The surface this binder covers, on a helix-turn-helix domain protein from Turneriella parva, is a patch of leucine, isoleucine and phenylalanine side chains with charged and polar groups around its edge. The binder, an 80-residue minibinder, lays its first and third helices across it. All structures and binding effects here are model predictions, not experimental findings.

Target sequence: MFSLQYGVDLICTVSRNSPINQKVRARIKALRGTHGLTQAELAERSGVDYKHIQLLEGKTAPSVRLDTLEKICLGFALKLHEFFDDPVFTHADRIAISGKTKTARK

Starting binder sequence: SLQEFLDQLVALILAMIQKVKAGKPREKALEEARRYFENYARENGIDIDDPEVKRWRRKFEEVLEGFYDSQAEKYGLSAS

Predicted complex (target, then binder):
Amino acid sequence: MFSLQYGVDLICTVSRNSPINQKVRARIKALRGTHGLTQAELAERSGVDYKHIQLLEGKTAPSVRLDTLEKICLGFALKLHEFFDDPVFTHADRIAISGKTKTARK
Amino acid sequence: SLQEFLDQLVALILAMIQKVKAGKPREKALEEARRYFENYARENGIDIDDPEVKRWRRKFEEVLEGFYDSQAEKYGLSAS
């Protein structure tokens, strides 16, 4: 069991269509727009399957693996840490922190 | 499973990044992140001695280190 005394409730809130996943989706979409890329062009540059890019930017906002995210960042010529250095990730996401809102149905 | 574990690493990175922004010292934040990675891996039956898992731990640490260094550079506080 993970220890909750370190404030890692955010880690325990990862579920399908979580606020975290929605923020990752939004960051990818914004970067693609900034670079003027279609989803197909991003897939080509990153080496990530086109259907996978569609899924990651889709309504379900599934979790993204770190290796996949690294490839996507390479497609944007971004270092992986730069992906996370954006206001979308620093705004109040405490809504899902408490663990009582981390159930998949919520 | 290893797949579920890897799916959680992005969330773990985001959680650790928020601790950094709350003013936790770099060395302490990285130490906590490493311990949490190891504890989470063990609790999920992941062999932390597996070369692939070790590679992902290093990548996880590199992201957090890069984020810390980027924050210092961004504000010009420790651009030595």

At the outset, the binder's first helix meets target L66, F84 and F89, while its third runs past target E70, H81 and D85. Every mutation is in the binder, and each variant is compared with the working design, initially the starting sequence.

What happens with L to W at position 14 and F to Q at position 67?

Prediction: The modelled interface deteriorates, and the binder sits differently. In the first helix, L14 rests against target I20, F84 and F89; the bulkier tryptophan keeps F89 but moves to D86 and T90. In the third, glutamine trades the phenylalanine's contacts with target F84 and D85 for a hydrogen bond to H81. Both positions leave F84, which may explain the loss.

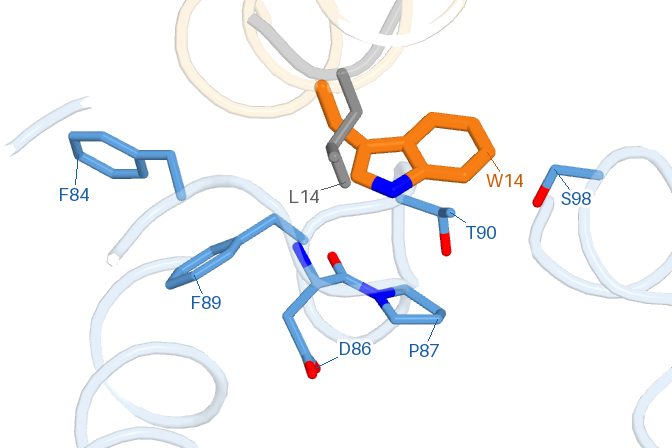
L to W at position 14, with the old side chain gray, the new one orange and target residues, including F84, D86 and F89, blue. Each close-up shows one of several predicted models, with close polar atoms joined by dashes; only those that persist from model to model count as bonds in the text.

How do Y to R at position 36 and K to V at position 59 fare?

Prediction: The modelled interface deteriorates sharply, with no reliable placement of the binder. Y36, in the second helix, had touched target I11, and K59, in the third, had formed a salt bridge with target E70. Either change could be responsible.

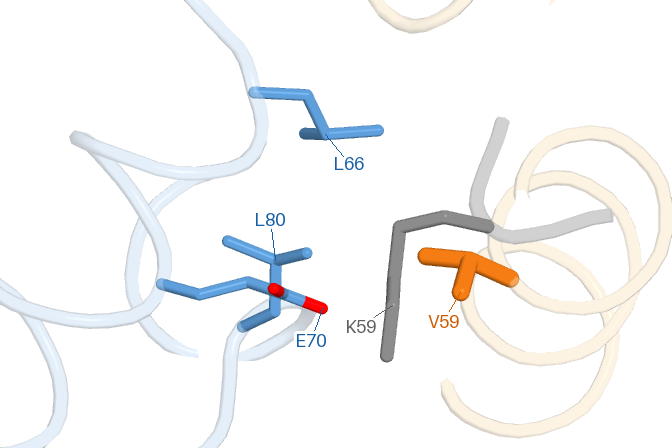
K to V at position 59, with target L66, E70 and L80.

What about L to P at position 6 with E to D at position 43?

Prediction: The modelled interface holds about level. L6 only grazes target R65 and L66, whereas proline leans on R65 and its backbone hydrogen-bonds to that of L66. The binder moves, gaining hydrogen bonds to R65 but losing the contact of its V10 with target L69, so the changes may cancel. Position 43 stays clear of the target.

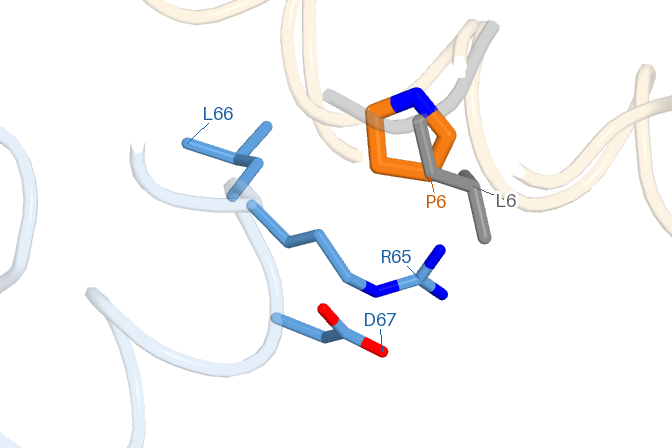
L to P at position 6, with target R65, L66 and D67.

Suppose we change Q to A at position 18 and Y to S at position 40?

Prediction: The modelled interface deteriorates as the binder shifts. Alanine cannot make the glutamine's hydrogen bond to target D93. Neither residue at position 40 holds on to the target, but losing a large ring might loosen the binder's own fold, so the cause stays open.

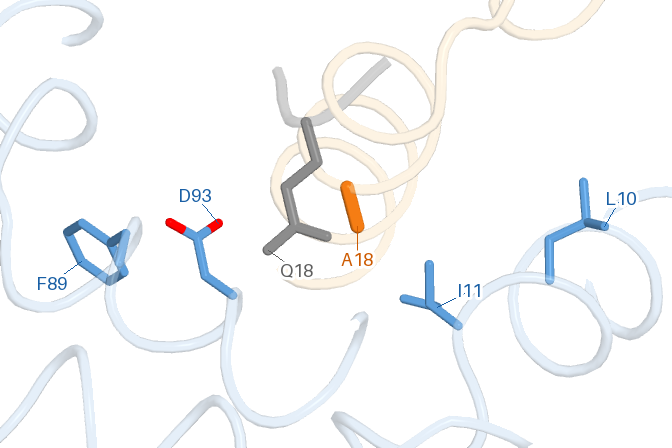
Q to A at position 18, with target L10, I11, F89 and D93.

What does D to E at position 7 do?

Prediction: It improves the modelled interface. Aspartate lies against target R65; glutamate, one carbon longer, also reaches S63. The binder settles a little differently, bringing its W56 against target E70. Extra reach along this target loop, with the negative charge kept near the arginine, plausibly helps. This variant becomes the working design.

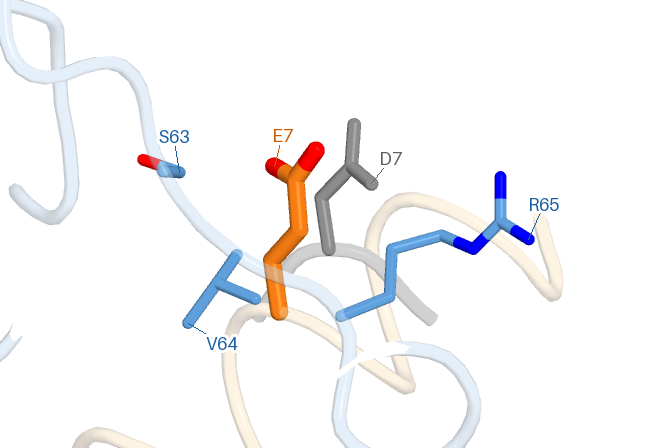
D to E at position 7, with target S63, V64 and R65.

How does the design take E to A at position 4 and A to P at position 11?

Prediction: There is little change in the modelled interface. Position 4 makes no lasting target contact, and both alanine and proline at position 11 merely brush target I20. Binder K21 and W56 lose their respective contacts with target T90 and E70, at no evident cost.

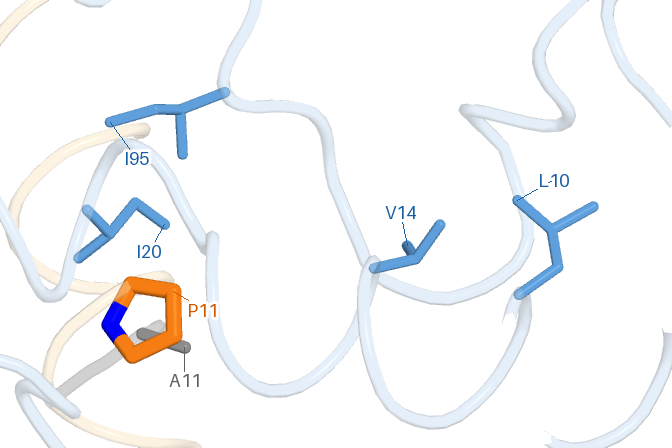
A to P at position 11, with target L10, V14 and I20.

What follows from V to I at position 10?

Prediction: The modelled interface deteriorates. Valine nestles among target V64, L66 and F84, while isoleucine keeps V64 and F84 but loses L66. Binder L6 also parts from target D67. The space seems to fit valine closely, so an added carbon may push the helix away.

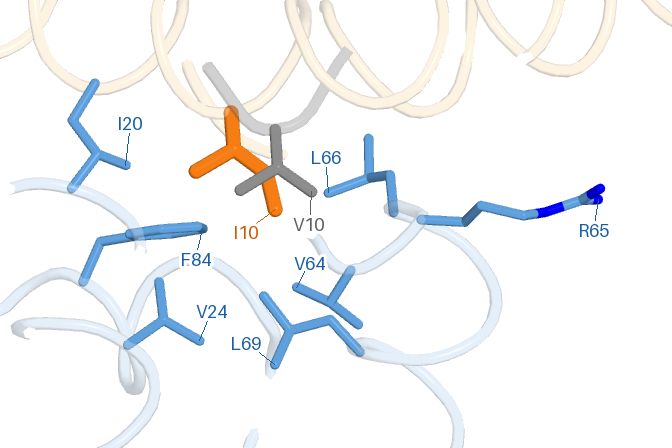
V to I at position 10, with target V64, L66, L69 and F84.

And I to V at position 13?

Prediction: Here the modelled interface deteriorates greatly. Isoleucine spans target L66 and F84, but the shorter valine reaches only F84. Removing one carbon probably leaves a gap in the hydrophobic middle of the site.

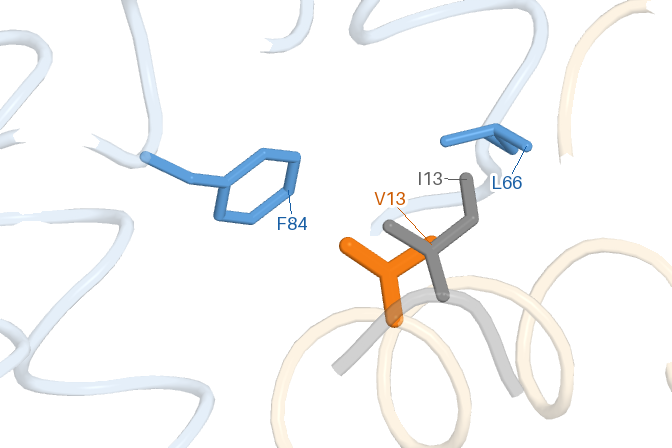
I to V at position 13, with target L66 and F84.

What comes of I to D at position 13 together with I to Y at position 17?

Prediction: A steep deterioration of the modelled interface follows, leaving the binder's position uncertain. Both isoleucines had rested on target F84. Aspartate would bury a charge there and tyrosine could crowd the ring, though their effects cannot be separated.

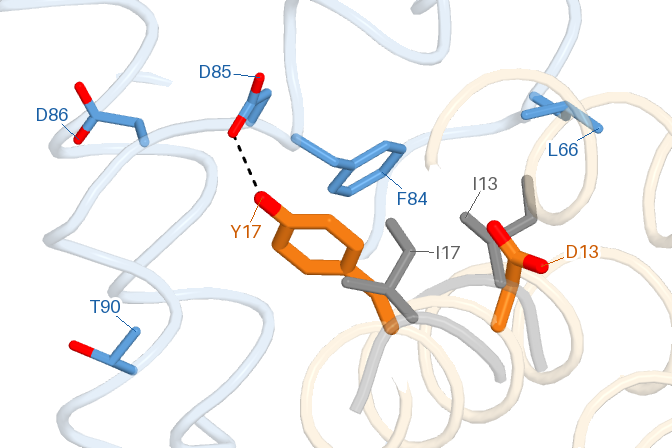
I to D at position 13 and I to Y at position 17, with target L66, F84 and T90.

How about E to L at position 7 and L to I at position 14?

Prediction: The modelled interface deteriorates severely, and no dependable arrangement emerges. Leucine removes the charge beside target S63 and R65. Isoleucine branches closer to the backbone than the leucine that met target I20, F84 and F89, and may fit them poorly. Either could matter.

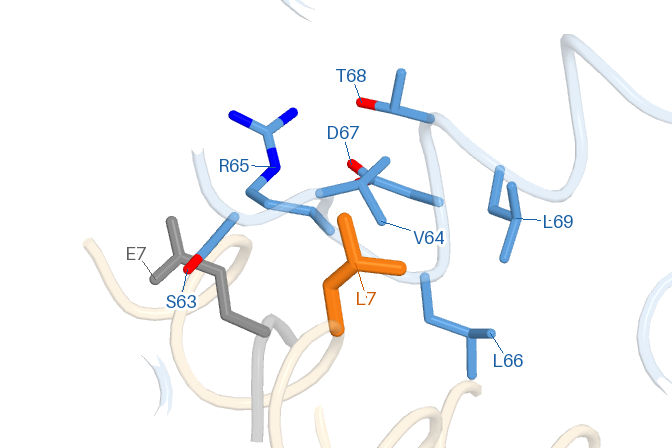
E to L at position 7, overlaid on the earlier pose, with target S63, V64 and R65.

What if we make V to F at position 10 and G to P at position 66?

Prediction: Again the modelled interface deteriorates sharply, without a trustworthy placement. Phenylalanine is much larger than the valine held by target V64, L66 and F84. Binder G66 only skims target H81, but proline there could kink the third helix.

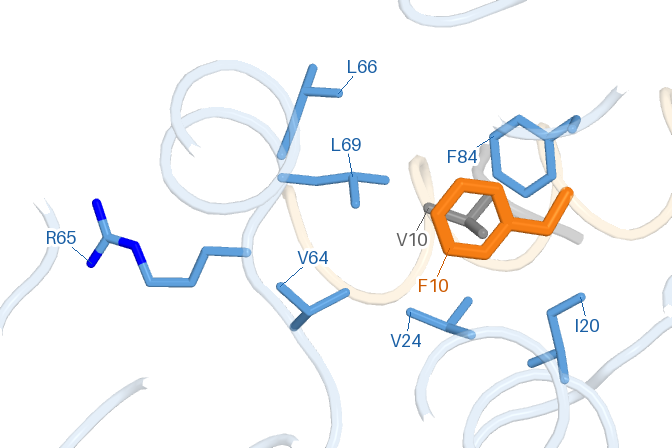
V to F at position 10, with target V64, L66, L69 and F84.

Where do E to D at position 7 and F to N at position 67 lead?

Prediction: They lead to a large deterioration of the modelled interface, with the binder's location unresolved. Aspartate, which earlier fell short of target S63, simply restores the starting residue, and that design did dock. Suspicion therefore falls on asparagine, which replaces the ring lying against target D85 and T90.

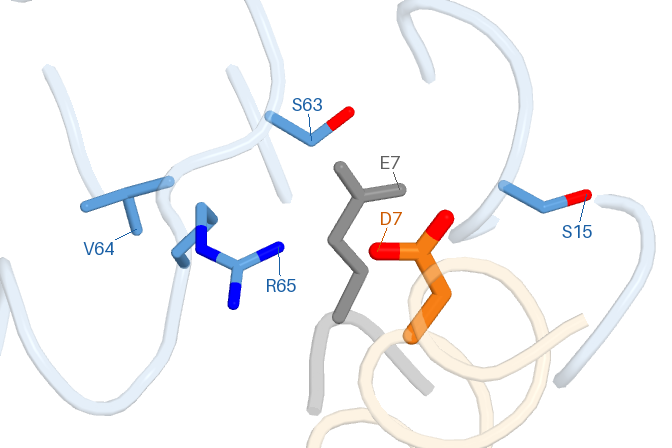
E to D at position 7, with target S63, V64 and R65.

What is the effect of K to L at position 59 and V to T at position 63?

Prediction: The modelled interface improves. Leucine gives up the lysine's salt bridge to target E70 but lies against L66, E70 and L80, and binder R55 takes over the bridge. Threonine, shaped much like valine, keeps target L80, H81 and F84, while binder I13 and W56 let go of target L66. Better hydrophobic cover with the charge still paired is a reasonable explanation, but neither mutation is tested alone. Both join E7 in the working design.

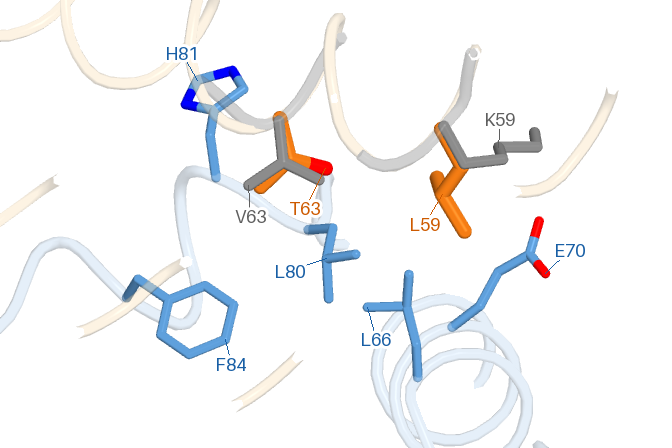
K to L at position 59 and V to T at position 63, with target L66, E70, L80, H81 and F84.

What results from A to P at position 11 and Y to P at position 68?

Prediction: The modelled interface deteriorates markedly. Position 11 goes from brushing target I20 to resting on I11, and the displaced binder loses contacts with target R65 and T90. Since P11 was tolerated in an earlier design, P68 is the likelier cause: it has no stable contact with the target but could distort the third helix.

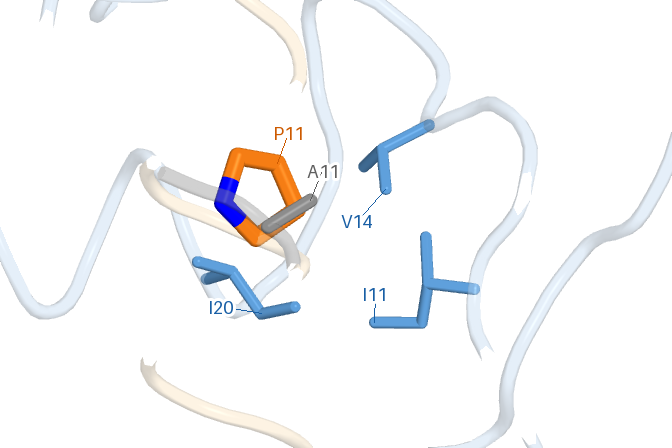
A to P at position 11, with target I11, V14 and I20.

How does I to V at position 13 behave in this working design?

Prediction: The deterioration of the modelled interface is again large, this time with no credible placement. I13 now touches only target F84, so the earlier loss of L66 cannot be the whole story. Isoleucine's full bulk may be needed against F84 or within the binder itself.

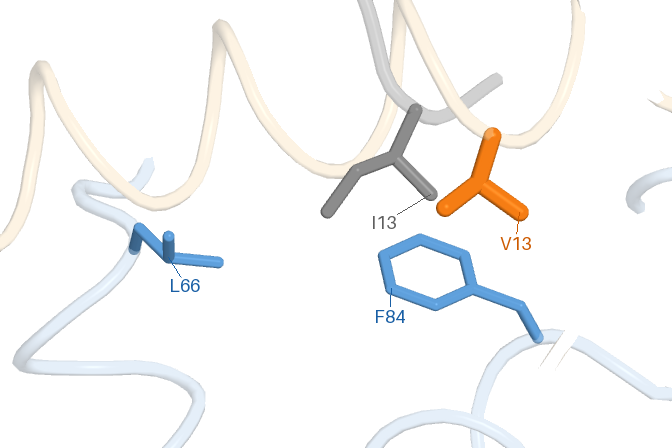
I to V at position 13, overlaid on the earlier pose, with target L66 and F84.

What does Q to M at position 3 bring?

Prediction: The modelled interface is essentially unchanged. Both side chains lie along target R65, and added contacts from binder L6 and V10 bring no clear benefit. This edge position appears to accept polar or hydrophobic chemistry.

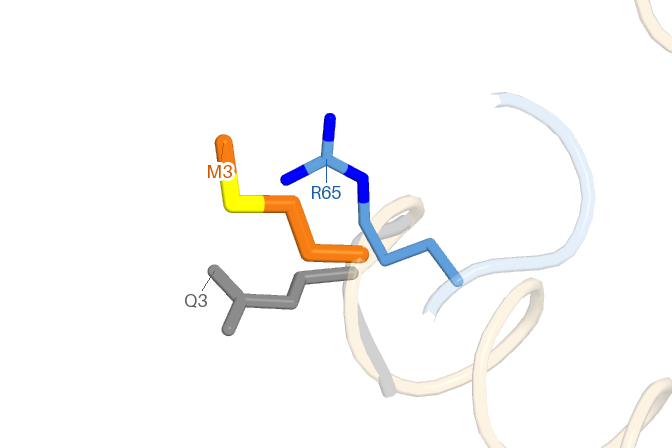
Q to M at position 3, with target R65.

What happens with F to L at position 67?

Prediction: The modelled interface deteriorates heavily. Phenylalanine covers target F84 and D85, whereas leucine hardly reaches H81. The binder slides, and its L6 loses a backbone hydrogen bond to target L66. Hydrophobicity alone seems insufficient; as the glutamine and asparagine variants also suggest, the broad ring probably matters.

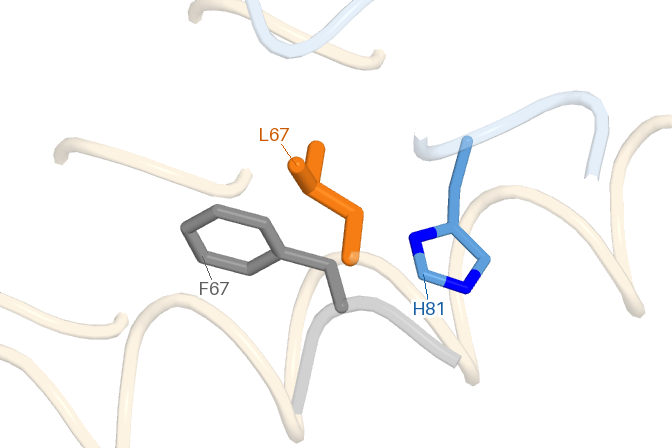
F to L at position 67, with target H81.

The best design overall carries D to E at position 7, K to L at position 59 and V to T at position 63. Its modelled interface is greatly improved over the start and is predicted with confidence.

Final binder sequence: SLQEFLEQLVALILAMIQKVKAGKPREKALEEARRYFENYARENGIDIDDPEVKRWRRLFEETLEGFYDSQAEKYGLSAS

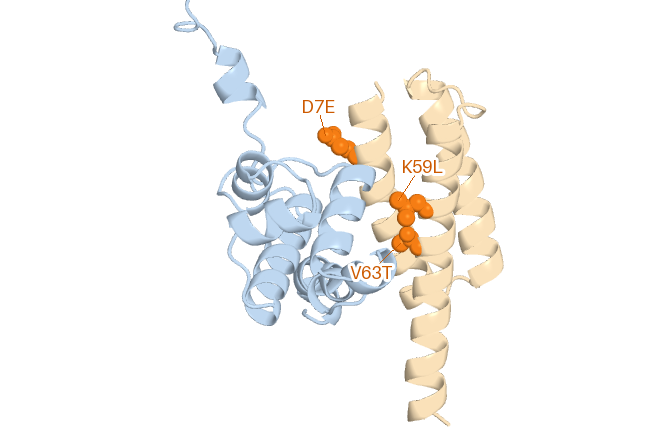
The final complex, with the target pale blue, the binder pale orange and side chains that differ from the start as orange spheres.

The predictions favor closely fitted hydrophobic side chains over target L66, F84 and their neighbors. Valine suits binder position 10, isoleucine position 13 and phenylalanine position 67, each supported by a single-mutation variant. L14 and I17 extend this surface, and L59 with T63 is favored as a pair near target L80.

Around the edge, the predictions favor glutamate at binder position 7 beside target S63 and R65, and a design that keeps R55 paired with target E70, Q71 and K74 with D85, and Q18 hydrogen-bonded to the backbone of F89. Binder positions 3, 4, 6, 11 and 43 appear more forgiving. They weigh against resizing the central side chains, even by one carbon, and, less certainly, against burying a charge at target F84 or putting proline in the third helix.